# A minibinder on a glycosyltransferase N-terminal domain

The binder covered a largely helical surface on a Chloroflexota protein containing a glycosyltransferase subfamily 4-like N-terminal domain, where aromatic and aliphatic side chains lay among charged ones. All structures were modelled, and every verdict on binding is a prediction drawn from them, not a measurement.

Target sequence: MRIGLEVTAAVRQSGGIGRYVREMVHALADVDQTNQYSLFYASKYKAARGILDLPDNFHIRHLPLNDIWLARIWQRIRLPVPVEFITGAVDIYHSPDFTLPPTLQGVPTLLTVHDLSFLRDPESASPGLRGYLEIAVKRSVRLATHVLADSQSTKDDLIELYSTPQNKITVLYPGYHLISVLS

Starting binder, 90 residues: GLLGVIALILLGALDIINEPDPPDDEEEYERQKRERRRKARRFRRRGTRLVRSADLSGSERREAARLVRLIVDDAFSDDLDDYFRWRRRR

Computed backbone of the complex, before any changes:
């Protein structure tokens, strides 16, 4: 199976989302020598820190583009350039960080939503940030084949605030292996 | 055709699109934003001229003009820069 995965957060972020993606990549590398992983990150400059020393079934691709502009292109401008132009052909695509890119028709997509706190407390986010999150994240959750939530609280928020079907959501706590969901 | 003009528009936008990461320092961040806005104004002039001079139908010309406008509008917006700076700290 060919698996596409965005790892921009693993390369660029020191916080919890970056750690989540780094730990997930290394956990997959430890247990899965069968599937082919096409990872990509968006950054003006090459940087692979945090995702080094991966097995031969993991392939890292660098998109030399600022990730903020990639988000503008895919989520604001809505240019329908499929992520497979970066990853190559895949059988499933996983976005571990809130929003889905366009994909080729028929490719199942998995989306991780870390929290919806911006909907609960409007003062925790600027109007511009809130507007982006409300439009892009809600759309991505609707378009995803399946959604991973970091906690039961996030799952409850997806159900209450986005009306996401309960059977579309699996809670996967940080530190657990994604393999248990894929099998 | 329209696809060719879209490609030229995107190529003309590369110096806006492929900018450095927004810095943590506020003065450097403000300098970066001013530079992006200067590039966006130049891009708007060149893109408008390209769309007017291209051999396009009326509907194709409106599509191409819309893409130029969307890129310019996003270059003047700070909200995603602020979001990614905020998210980078989390």
């Amino acid at each position: 199976m060919r698996i596409g995965l965005e790892v921009t957060a693993a390369v660029r972020q020191s916080g919890g989302i970056g750690r989540y993606v780094r730990e997930m990549v290394h956990a997959l590398a430890d247990v899965d020598q069968t599937n082919q992983y096409s990872l990509f990150y968006a950054s003006k400059y090459k940087a692979a820190r945090g995702i080094l020393d991966l097995p031969d079934n993991f392939h890292i691709r660098h998109l030399p583009l600022n990730d903020i502009w990639l988000a503008r292109i895919w989520q604001r401008i809505r240019l329908p350039v499929p992520v497979e132009f970066i990853t190559g052909a895949v059988d499933i695509y996983h976005s571990p960080d809130f929003t889905l890119p366009p994909t080729l028709q028929g490719v199942p997509t998995l989306l991780t939503v870390h929290d919806l706190s911006f909907l609960r407390d409007p003062e925790s986010a600027s109007p511009g940030l809130r507007g982006y999150l409300e439009i892009a994240v809600k759309r991505s959750v609707r378009l995803a084949t399946h959604v991973l939530a970091d906690s039961q609280s996030t799952k409850d928020d997806l159900i209450e605030l986005y009306s996401t079907p309960q059977n579309k959501i699996t809670v996967l706590y940080p530190g657990y292996h994604l393999i248990s969901v894929l099998s | 055709g329209l696809l060719g003009v879209i490609a030229l528009i995107l190529l003309g936008a590369l110096d806006i699109i492929n900018e450095p990461d927004p810095p943590d320092d506020e003065e450097e961040y403000e300098r970066q934003k001013r530079e992006r806005r200067r590039k966006a104004r130049r891009f708007r002039r060149r893109g408008t001229r390209l769309v007017r001079s291209a051999d396009l139908s009326g509907s194709e010309r409106r599509e191409a003009a819309r893409l130029v406008r969307l890129i310019v509008d996003d270059a003047f917006s700070d909200d995603l820069d602020d979001y990614f700076r905020w998210r980078r700290r989390r």

Each mutant was made from the best design so far, called the parent, and compared with it. Changes were always in the binder, and the residues named as contact partners belong to the target.

## The fourth helix and the loop after the first

The first mutant changed Asp82 to Glu and Tyr83 to Phe. Asp82 had no steady partner, while Tyr83 lay against Leu129 and Leu133. It ranked lower than the parent. Glu82 reached Leu129 and Phe83 added Phe98 and Tyr132, but the binder's Glu19 lost Trp69 and its Pro20 lost a backbone hydrogen bond to Asn66. Those distant losses may have outweighed the local gains.

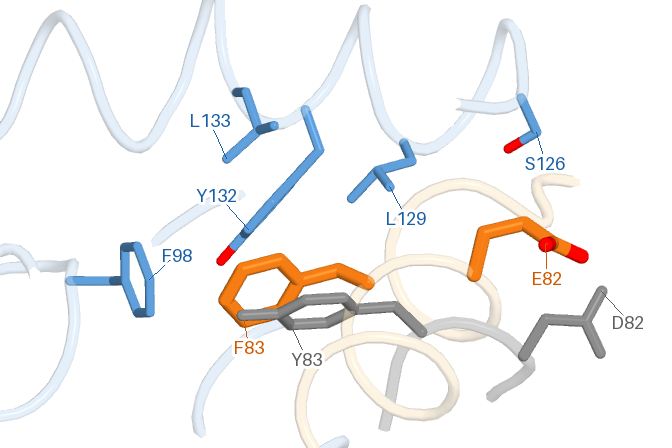
Tyr83 to Phe and Asp82 to Glu near the target's Phe98, Leu129, Tyr132 and Leu133, with old side chains gray, new ones orange and target residues blue. Here and below, any dashes link polar atoms that lie close in one sampled model; a bond that most other predictions lack is treated as absent in the text.

Next came three loop changes: Asn18 to Asp, Pro22 to Tyr and Ser77 to Thr. Asn18 had hydrogen-bonded to Lys44 and the Pro64 backbone, Pro22 had rested on Ile68, and Ser77 had made a backbone hydrogen bond to Arg72. The predicted effect was about neutral, and the parent was kept. Asp18 formed a salt bridge with Lys44, while Tyr22 and Thr77 only grazed the target, so gains and losses perhaps cancelled.

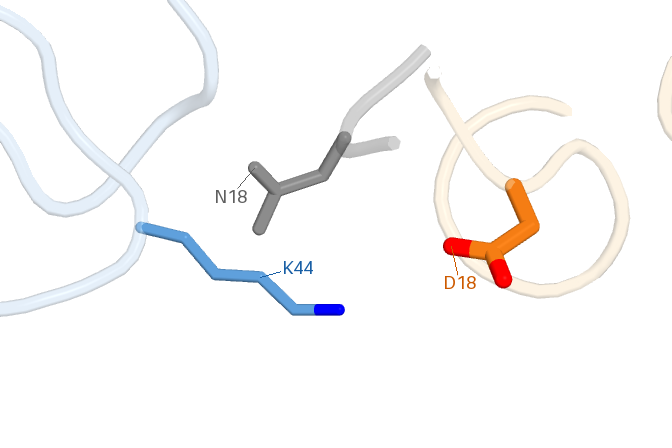
Asn18 to Asp beside the target's Lys44, with the old binder laid onto the new pose.

Glu19 to Arg was paired with Arg88 to His. Glu19 had bonded to Asn66 and Trp69, and Arg88 had sat near the like-charged Arg12. This mutant was predicted to bind far worse. The pose shifted, His88 just brushed Gln13, and Arg19 ended up against Arg72. Trading hydrogen bonds for charge repulsion was a plausible cause.

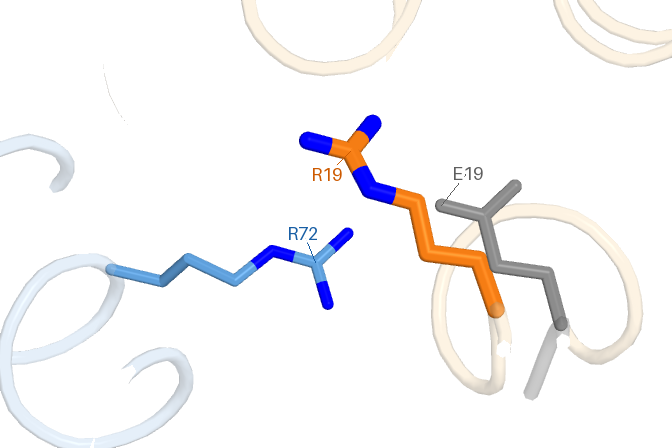
Glu19 to Arg beside the target's Arg72, with the old binder laid onto the new pose.

Another mutant combined Arg36 to Ile, Phe84 to Trp and Arg88 to Lys. The binder's two arginines had been close to Arg72 and Arg12 respectively, and Phe84 had fitted against Asp67, Ile68 and Ala71. It was a much poorer predicted binder, with no reliable placement on the target. Tryptophan may have fitted the site poorly, though no change could be singled out.

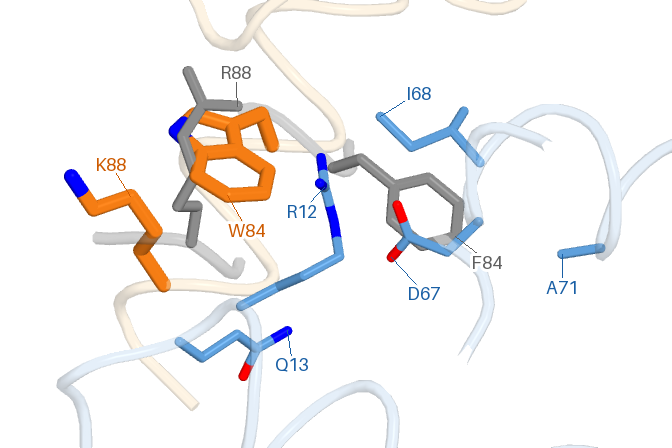
Phe84 to Trp and Arg88 to Lys with the target's Arg12, Gln13, Asp67, Ile68 and Ala71.

Pro22 to Arg came with Leu80 to Val. Pro22 had touched Ile68, and Leu80, in the fourth helix, had packed against Arg72, Arg76 and Tyr132. The mutant ranked higher and became the parent. Arg22 stayed on Ile68, while Val80 kept leucine's partners and added Ile68. The binder's Asp21 also gained hydrogen bonds to Ser43 and the Lys44 backbone. A shorter hydrophobic side chain or a freer loop may have allowed closer seating.

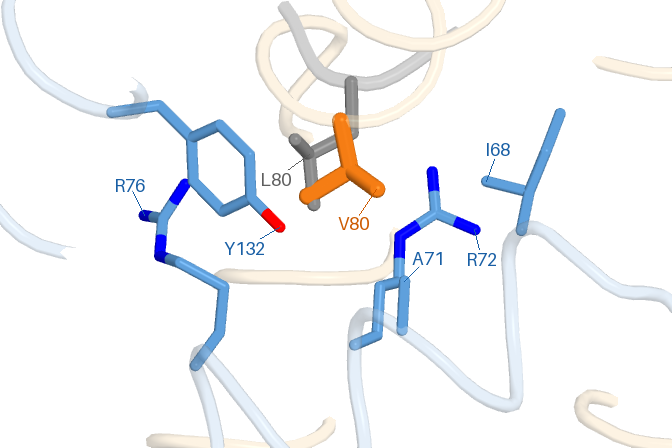
Leu80 to Val among the target's Ile68, Ala71, Arg72, Arg76 and Tyr132.

## Charged positions and the third helix

With Arg22 and Val80 in place, the changes were Glu19 to Asp, Leu70 to Ala and Arg88 to Thr. Glu19 had packed and hydrogen-bonded against Trp69, Leu70 had grazed Ile77, and Arg88 had leaned on Gln13. The predicted effect was strongly negative. Asp19 kept its Trp69 contacts, Ala70 had no steady partner, and Thr88 only skimmed Gln13 and Gly15. These modest differences did not explain so large a drop.

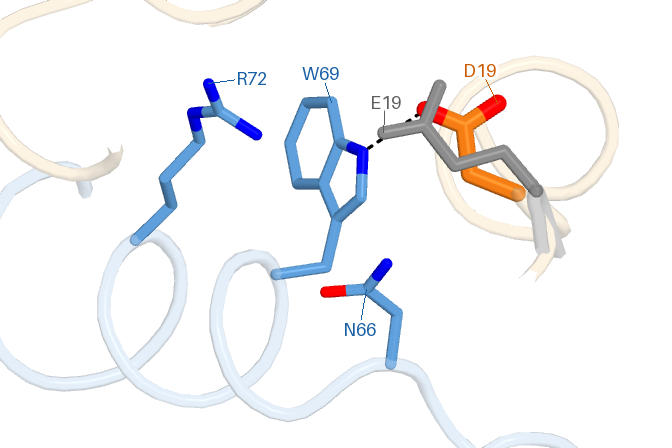
Glu19 to Asp near the target's Asn66, Trp69 and Arg72.

The binder's Leu67, lightly in touch with Ile77, went to Asp, and its Asp79, which formed a salt bridge with Arg76 and touched Gly128, went to Glu. The result was expected to be a far weaker binder. Position 67 lost contact, and Glu79 lay on Gly128 and Tyr132 without the salt bridge. The longer acid probably missed Arg76, and aspartate, a poor helix former, may have unsettled the third helix.

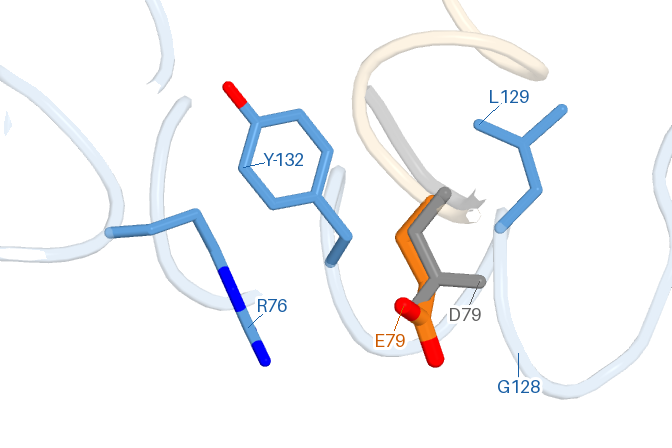
Asp79 to Glu with the target's Arg76, Gly128, Leu129 and Tyr132.

Asp21 to Leu, Asp79 to His and Arg87 to Asn were tested together. The old residues had formed salt bridges with Arg12, Arg76 and Asp97 respectively, and Asp21 had also bonded to Ser43 and Lys44. This mutant ranked far lower, and its position on the target was uncertain. Removing charge pairs across the whole interface likely left too little to orient it.

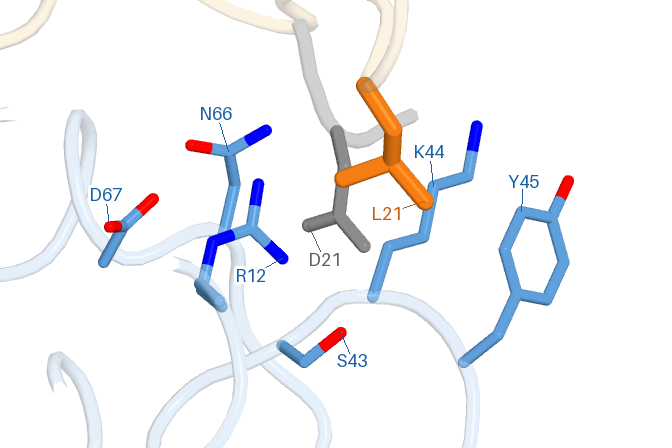
Asp21 to Leu among the target's Arg12, Ser43, Lys44, Tyr45, Asn66 and Asp67.

Ala75 to Ile accompanied Arg90 to Tyr. Ala75 had rested on Trp69. The terminal Arg90 had made backbone hydrogen bonds with the target's Gly16 and Ile17, a salt bridge with Asp115 and a hydrogen bond to Ser117. The mutant was predicted to bind worse. Ile75 still met Trp69, and Tyr90 kept the backbone bonds, but it offered Asp115 a neutral hydrogen bond and lost Ser117. The missing charge may have contributed.

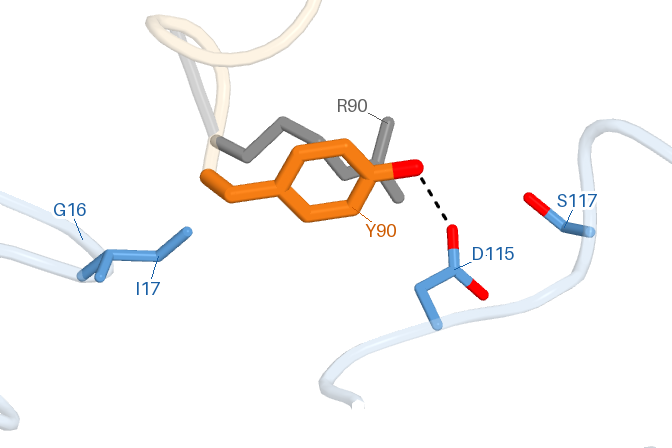
Arg90 to Tyr beside the target's Gly16, Ile17, Asp115 and Ser117.

## Packing around the target's Ile68 and Trp69

The binder then took Ile17 to Leu, Leu67 to Met and Asp82 to Val. The old side chains had touched Trp69, Ile77 (lightly) and Leu129 respectively. The mutant ranked far below the parent. Each replacement kept its partner, and Met67 also grazed the target's Leu79, so the contacts gave no clear reason.

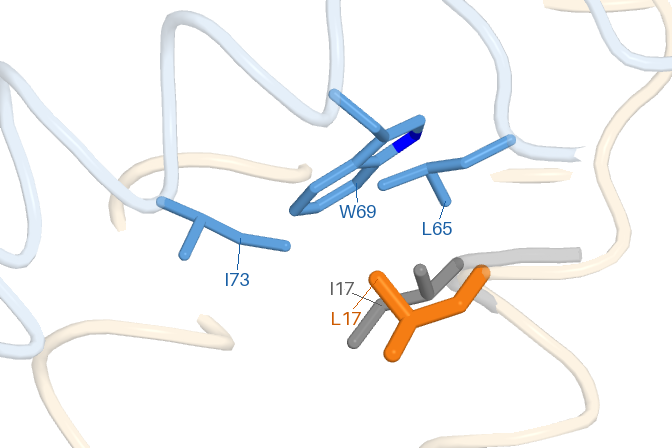
The binder's Ile17 to Leu near the target's Leu65, Trp69 and Ile73.

Asp79 to Gly, Val80 to Ala and Arg88 to Glu all fell in the fourth helix. Asp79 had paired with Arg76, Val80 had sat among Ile68, Arg72, Arg76 and Tyr132, and Arg88 had touched Gln13. Predicted binding was far worse, and no dependable pose emerged. The smaller residues probably gave up both a salt bridge and packing, and glycine may have loosened the helix.

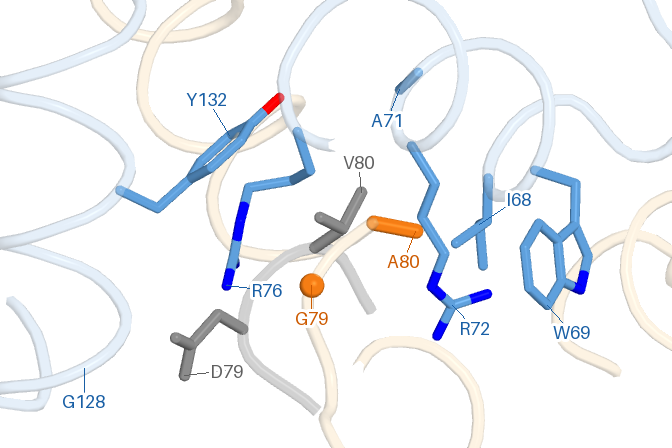
Val80 to Ala and Asp79 to Gly, laid onto the parent's pose, with the target's Ile68, Arg72, Arg76, Gly128 and Tyr132.

Arg22 to Lys was combined with Phe84 to Leu. Both old residues had touched Ile68, and Phe84 also met Asp67 and Ala71. This was a far poorer predicted binder that could not be placed with confidence. Leucine may have been a poor substitute for the flat ring, although Lys22 could also have been responsible.

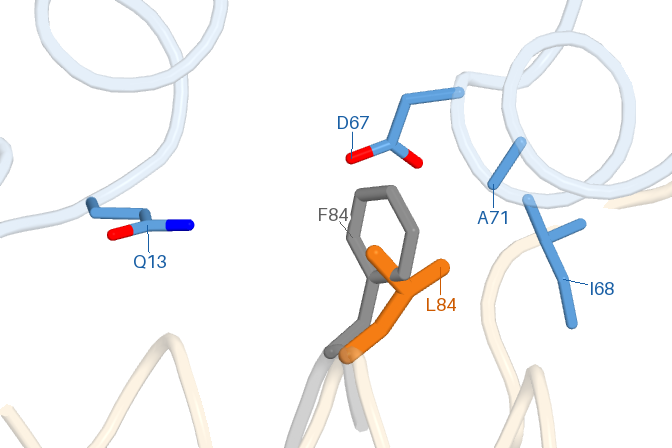
Phe84 to Leu with the target's Gln13, Asp67, Ile68 and Ala71.

Leu10 to Phe and Phe84 to Met followed. Leu10 had touched the target's Leu79, and Phe84 had covered Asp67, Ile68 and Ala71. The predicted effect was large and negative. Phe10 kept its partner, but Met84 held only Ile68. Together with the tryptophan and leucine mutants, this suggested that the site suited the particular shape of phenylalanine.

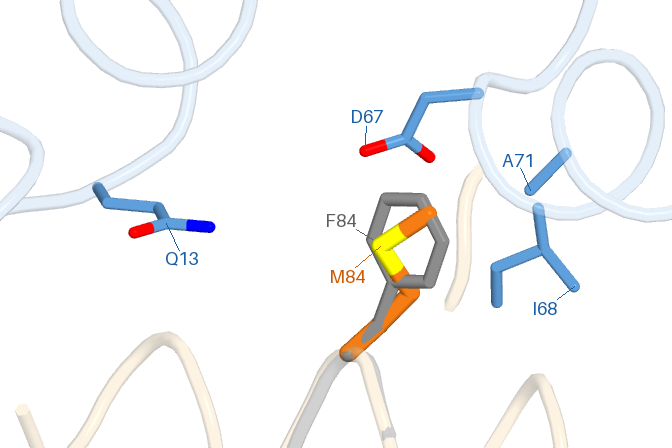
Phe84 to Met with the target's Gln13, Asp67, Ile68 and Ala71.

The binder's Ile17 went to Phe and its Glu19 to Leu. Both had packed on Trp69, and Glu19 had hydrogen-bonded to it. A much weaker binder was expected from this pair. Phe17 reached Trp69 and Arg72, but Leu19 kept only a backbone bond to Asn66, and the binder's Ile16 lost Trp69 too. Extra hydrophobic bulk apparently did not replace the original fit around the indole ring.

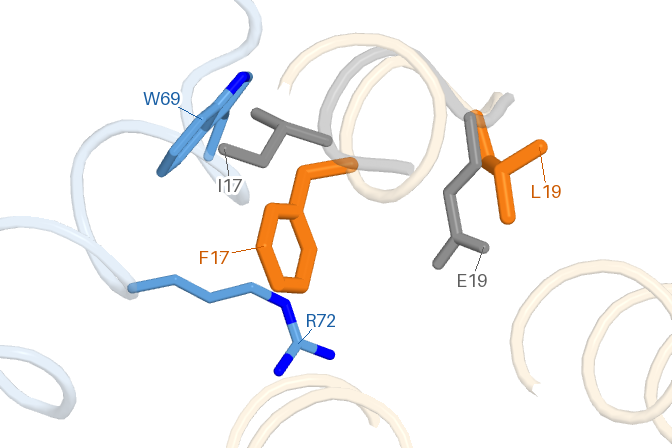
The binder's Ile17 to Phe and Glu19 to Leu by the target's Trp69 and Arg72, with the old binder laid onto the new pose.

## The C-terminus and the face around Arg72 and Arg76

One mutant carried Arg22 to Lys, Arg36 to Asn and Arg90 to Lys. Arg22 had touched Ile68, Arg36 had touched Trp69, and Arg90 had engaged the target's Gly16, Ile17, Asp115 and Ser117. It ranked much lower. Lys22 hardly reached Ile68, Asn36 had no steady contact, and Lys90 retained only the Gly16 backbone bond. Positive charge alone seemed unable to stand in for arginine's broad, hydrogen-bonding tip.

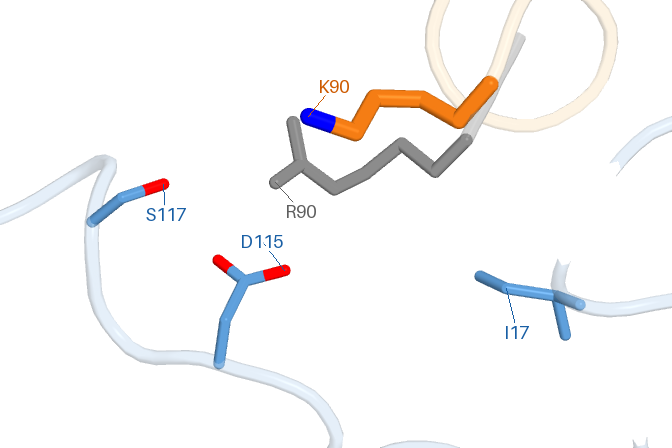
Arg90 to Lys near the target's Ile17, Asp115 and Ser117.

Val80 to Asp was made alongside Arg87 to Leu. Val80 had packed on Ile68, Arg72, Arg76 and Tyr132, while Arg87 had touched the target's Ile17 and paired with Asp97. The mutant was predicted to bind much worse. Asp80 formed salt bridges with Arg72 and Arg76 but left Ile68 and Tyr132, and the binder's Asp79 lost its own bridge to Arg76. Leu87 touched only Phe98. The new charge pairs probably could not repay the lost packing and bridges.

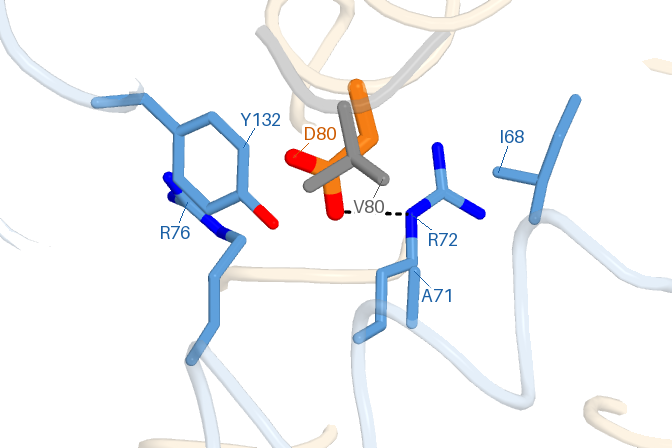
Val80 to Asp among the target's Ile68, Ala71, Arg72, Arg76 and Tyr132.

Ile17 to Thr, Ser77 to Pro and Arg90 to Tyr were spread along the binder. Ile17 had lain on Trp69, Ser77 had bonded to Arg72 through its backbone, and Arg90 had held Asp115, Ser117 and the backbone around Gly16. The predicted effect was sharply negative, with no trustworthy pose. Threonine offered less hydrophobic surface, proline may have distorted the loop, and tyrosine removed a charge, so any of them could have mattered.

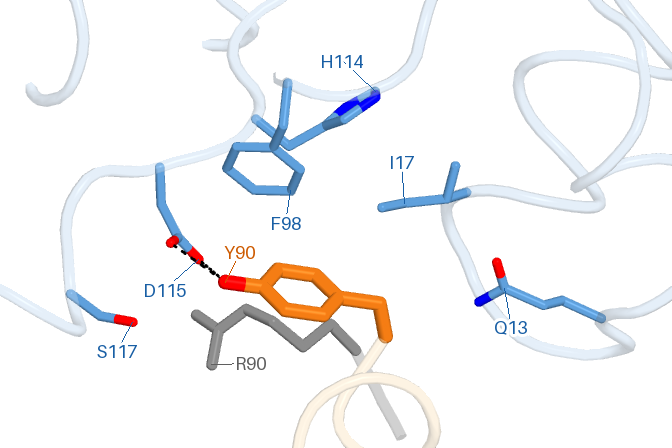
Arg90 to Tyr with the target's Gln13, Ile17, Phe98, Asp115 and Ser117.

Leu70 to Gln and Asp74 to Ala, both in the third helix, were combined with Tyr83 to Phe. Leu70 had grazed Ile77, Asp74 had packed on Arg72 and formed a salt bridge with Arg76, and Tyr83 had met Tyr132 and Leu133. The mutant ranked far higher and became the parent. Gln70, Ala74 and the binder's Ile71 all packed on Ile77, its Ser77 now hydrogen-bonded to Arg76, and Phe83 added Phe98. Alanine may have let the helix settle closer despite losing the salt bridge. Phe83 had also appeared in the lower-ranking first mutant, so it could not be credited alone.

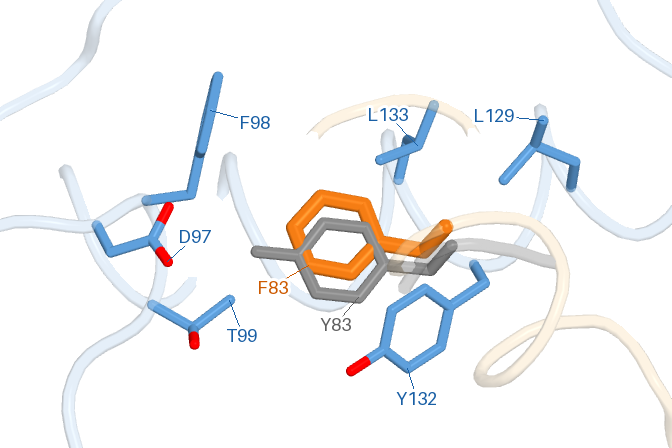
Tyr83 to Phe among the target's Asp97, Phe98, Leu129, Tyr132 and Leu133.

## What the target wants from a binder

The best design overall carried Pro22 to Arg, Leu70 to Gln, Asp74 to Ala, Leu80 to Val and Tyr83 to Phe. It was predicted to bind far better than the starting design, with a confidently modelled interface.

Final binder: GLLGVIALILLGALDIINEPDRPDDEEEYERQKRERRRKARRFRRRGTRLVRSADLSGSERREAARLVRQIVDAAFSDDVDDFFRWRRRR

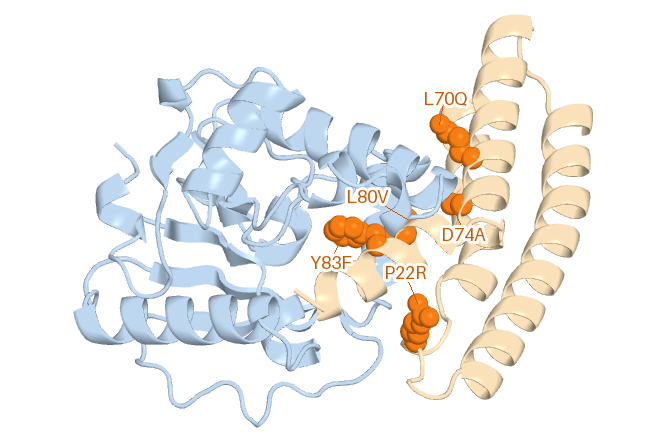
The final complex, with the target pale blue, the binder pale orange and side chains that differ from the start as orange spheres.

Because changes always came in groups, preferences at single positions remained inferences. The predictions favored closely fitted hydrophobic side chains on the binder: Ile17 on Trp69, Val80 between Ile68 and Tyr132, Phe84 over Ile68 and Ala71, and Phe83 toward Phe98, Tyr132 and Leu133. In the third helix they favored a small residue at 74, which together with Gln70 and Ile71 covered the target's Ile77.

Around this packing, they favored keeping specific polar pairs: the binder's Glu19 with Trp69, Asp21 with Arg12 and Ser43, Asp79 with Arg76, Arg87 with Asp97, and Arg90 with Asp115 and Ser117. Arginine was also favored at 22 and 36, against the target's Ile68 and Trp69.

The predictions argued against a positive charge at binder position 19, an acid or alanine at 80, and the replacements tried at 17, 79, 84 and 88. Even conservative swaps, such as Arg to Lys or Asp to Glu, appeared in mutants predicted to bind worse, suggesting that this surface required the right length and shape as well as the right charge.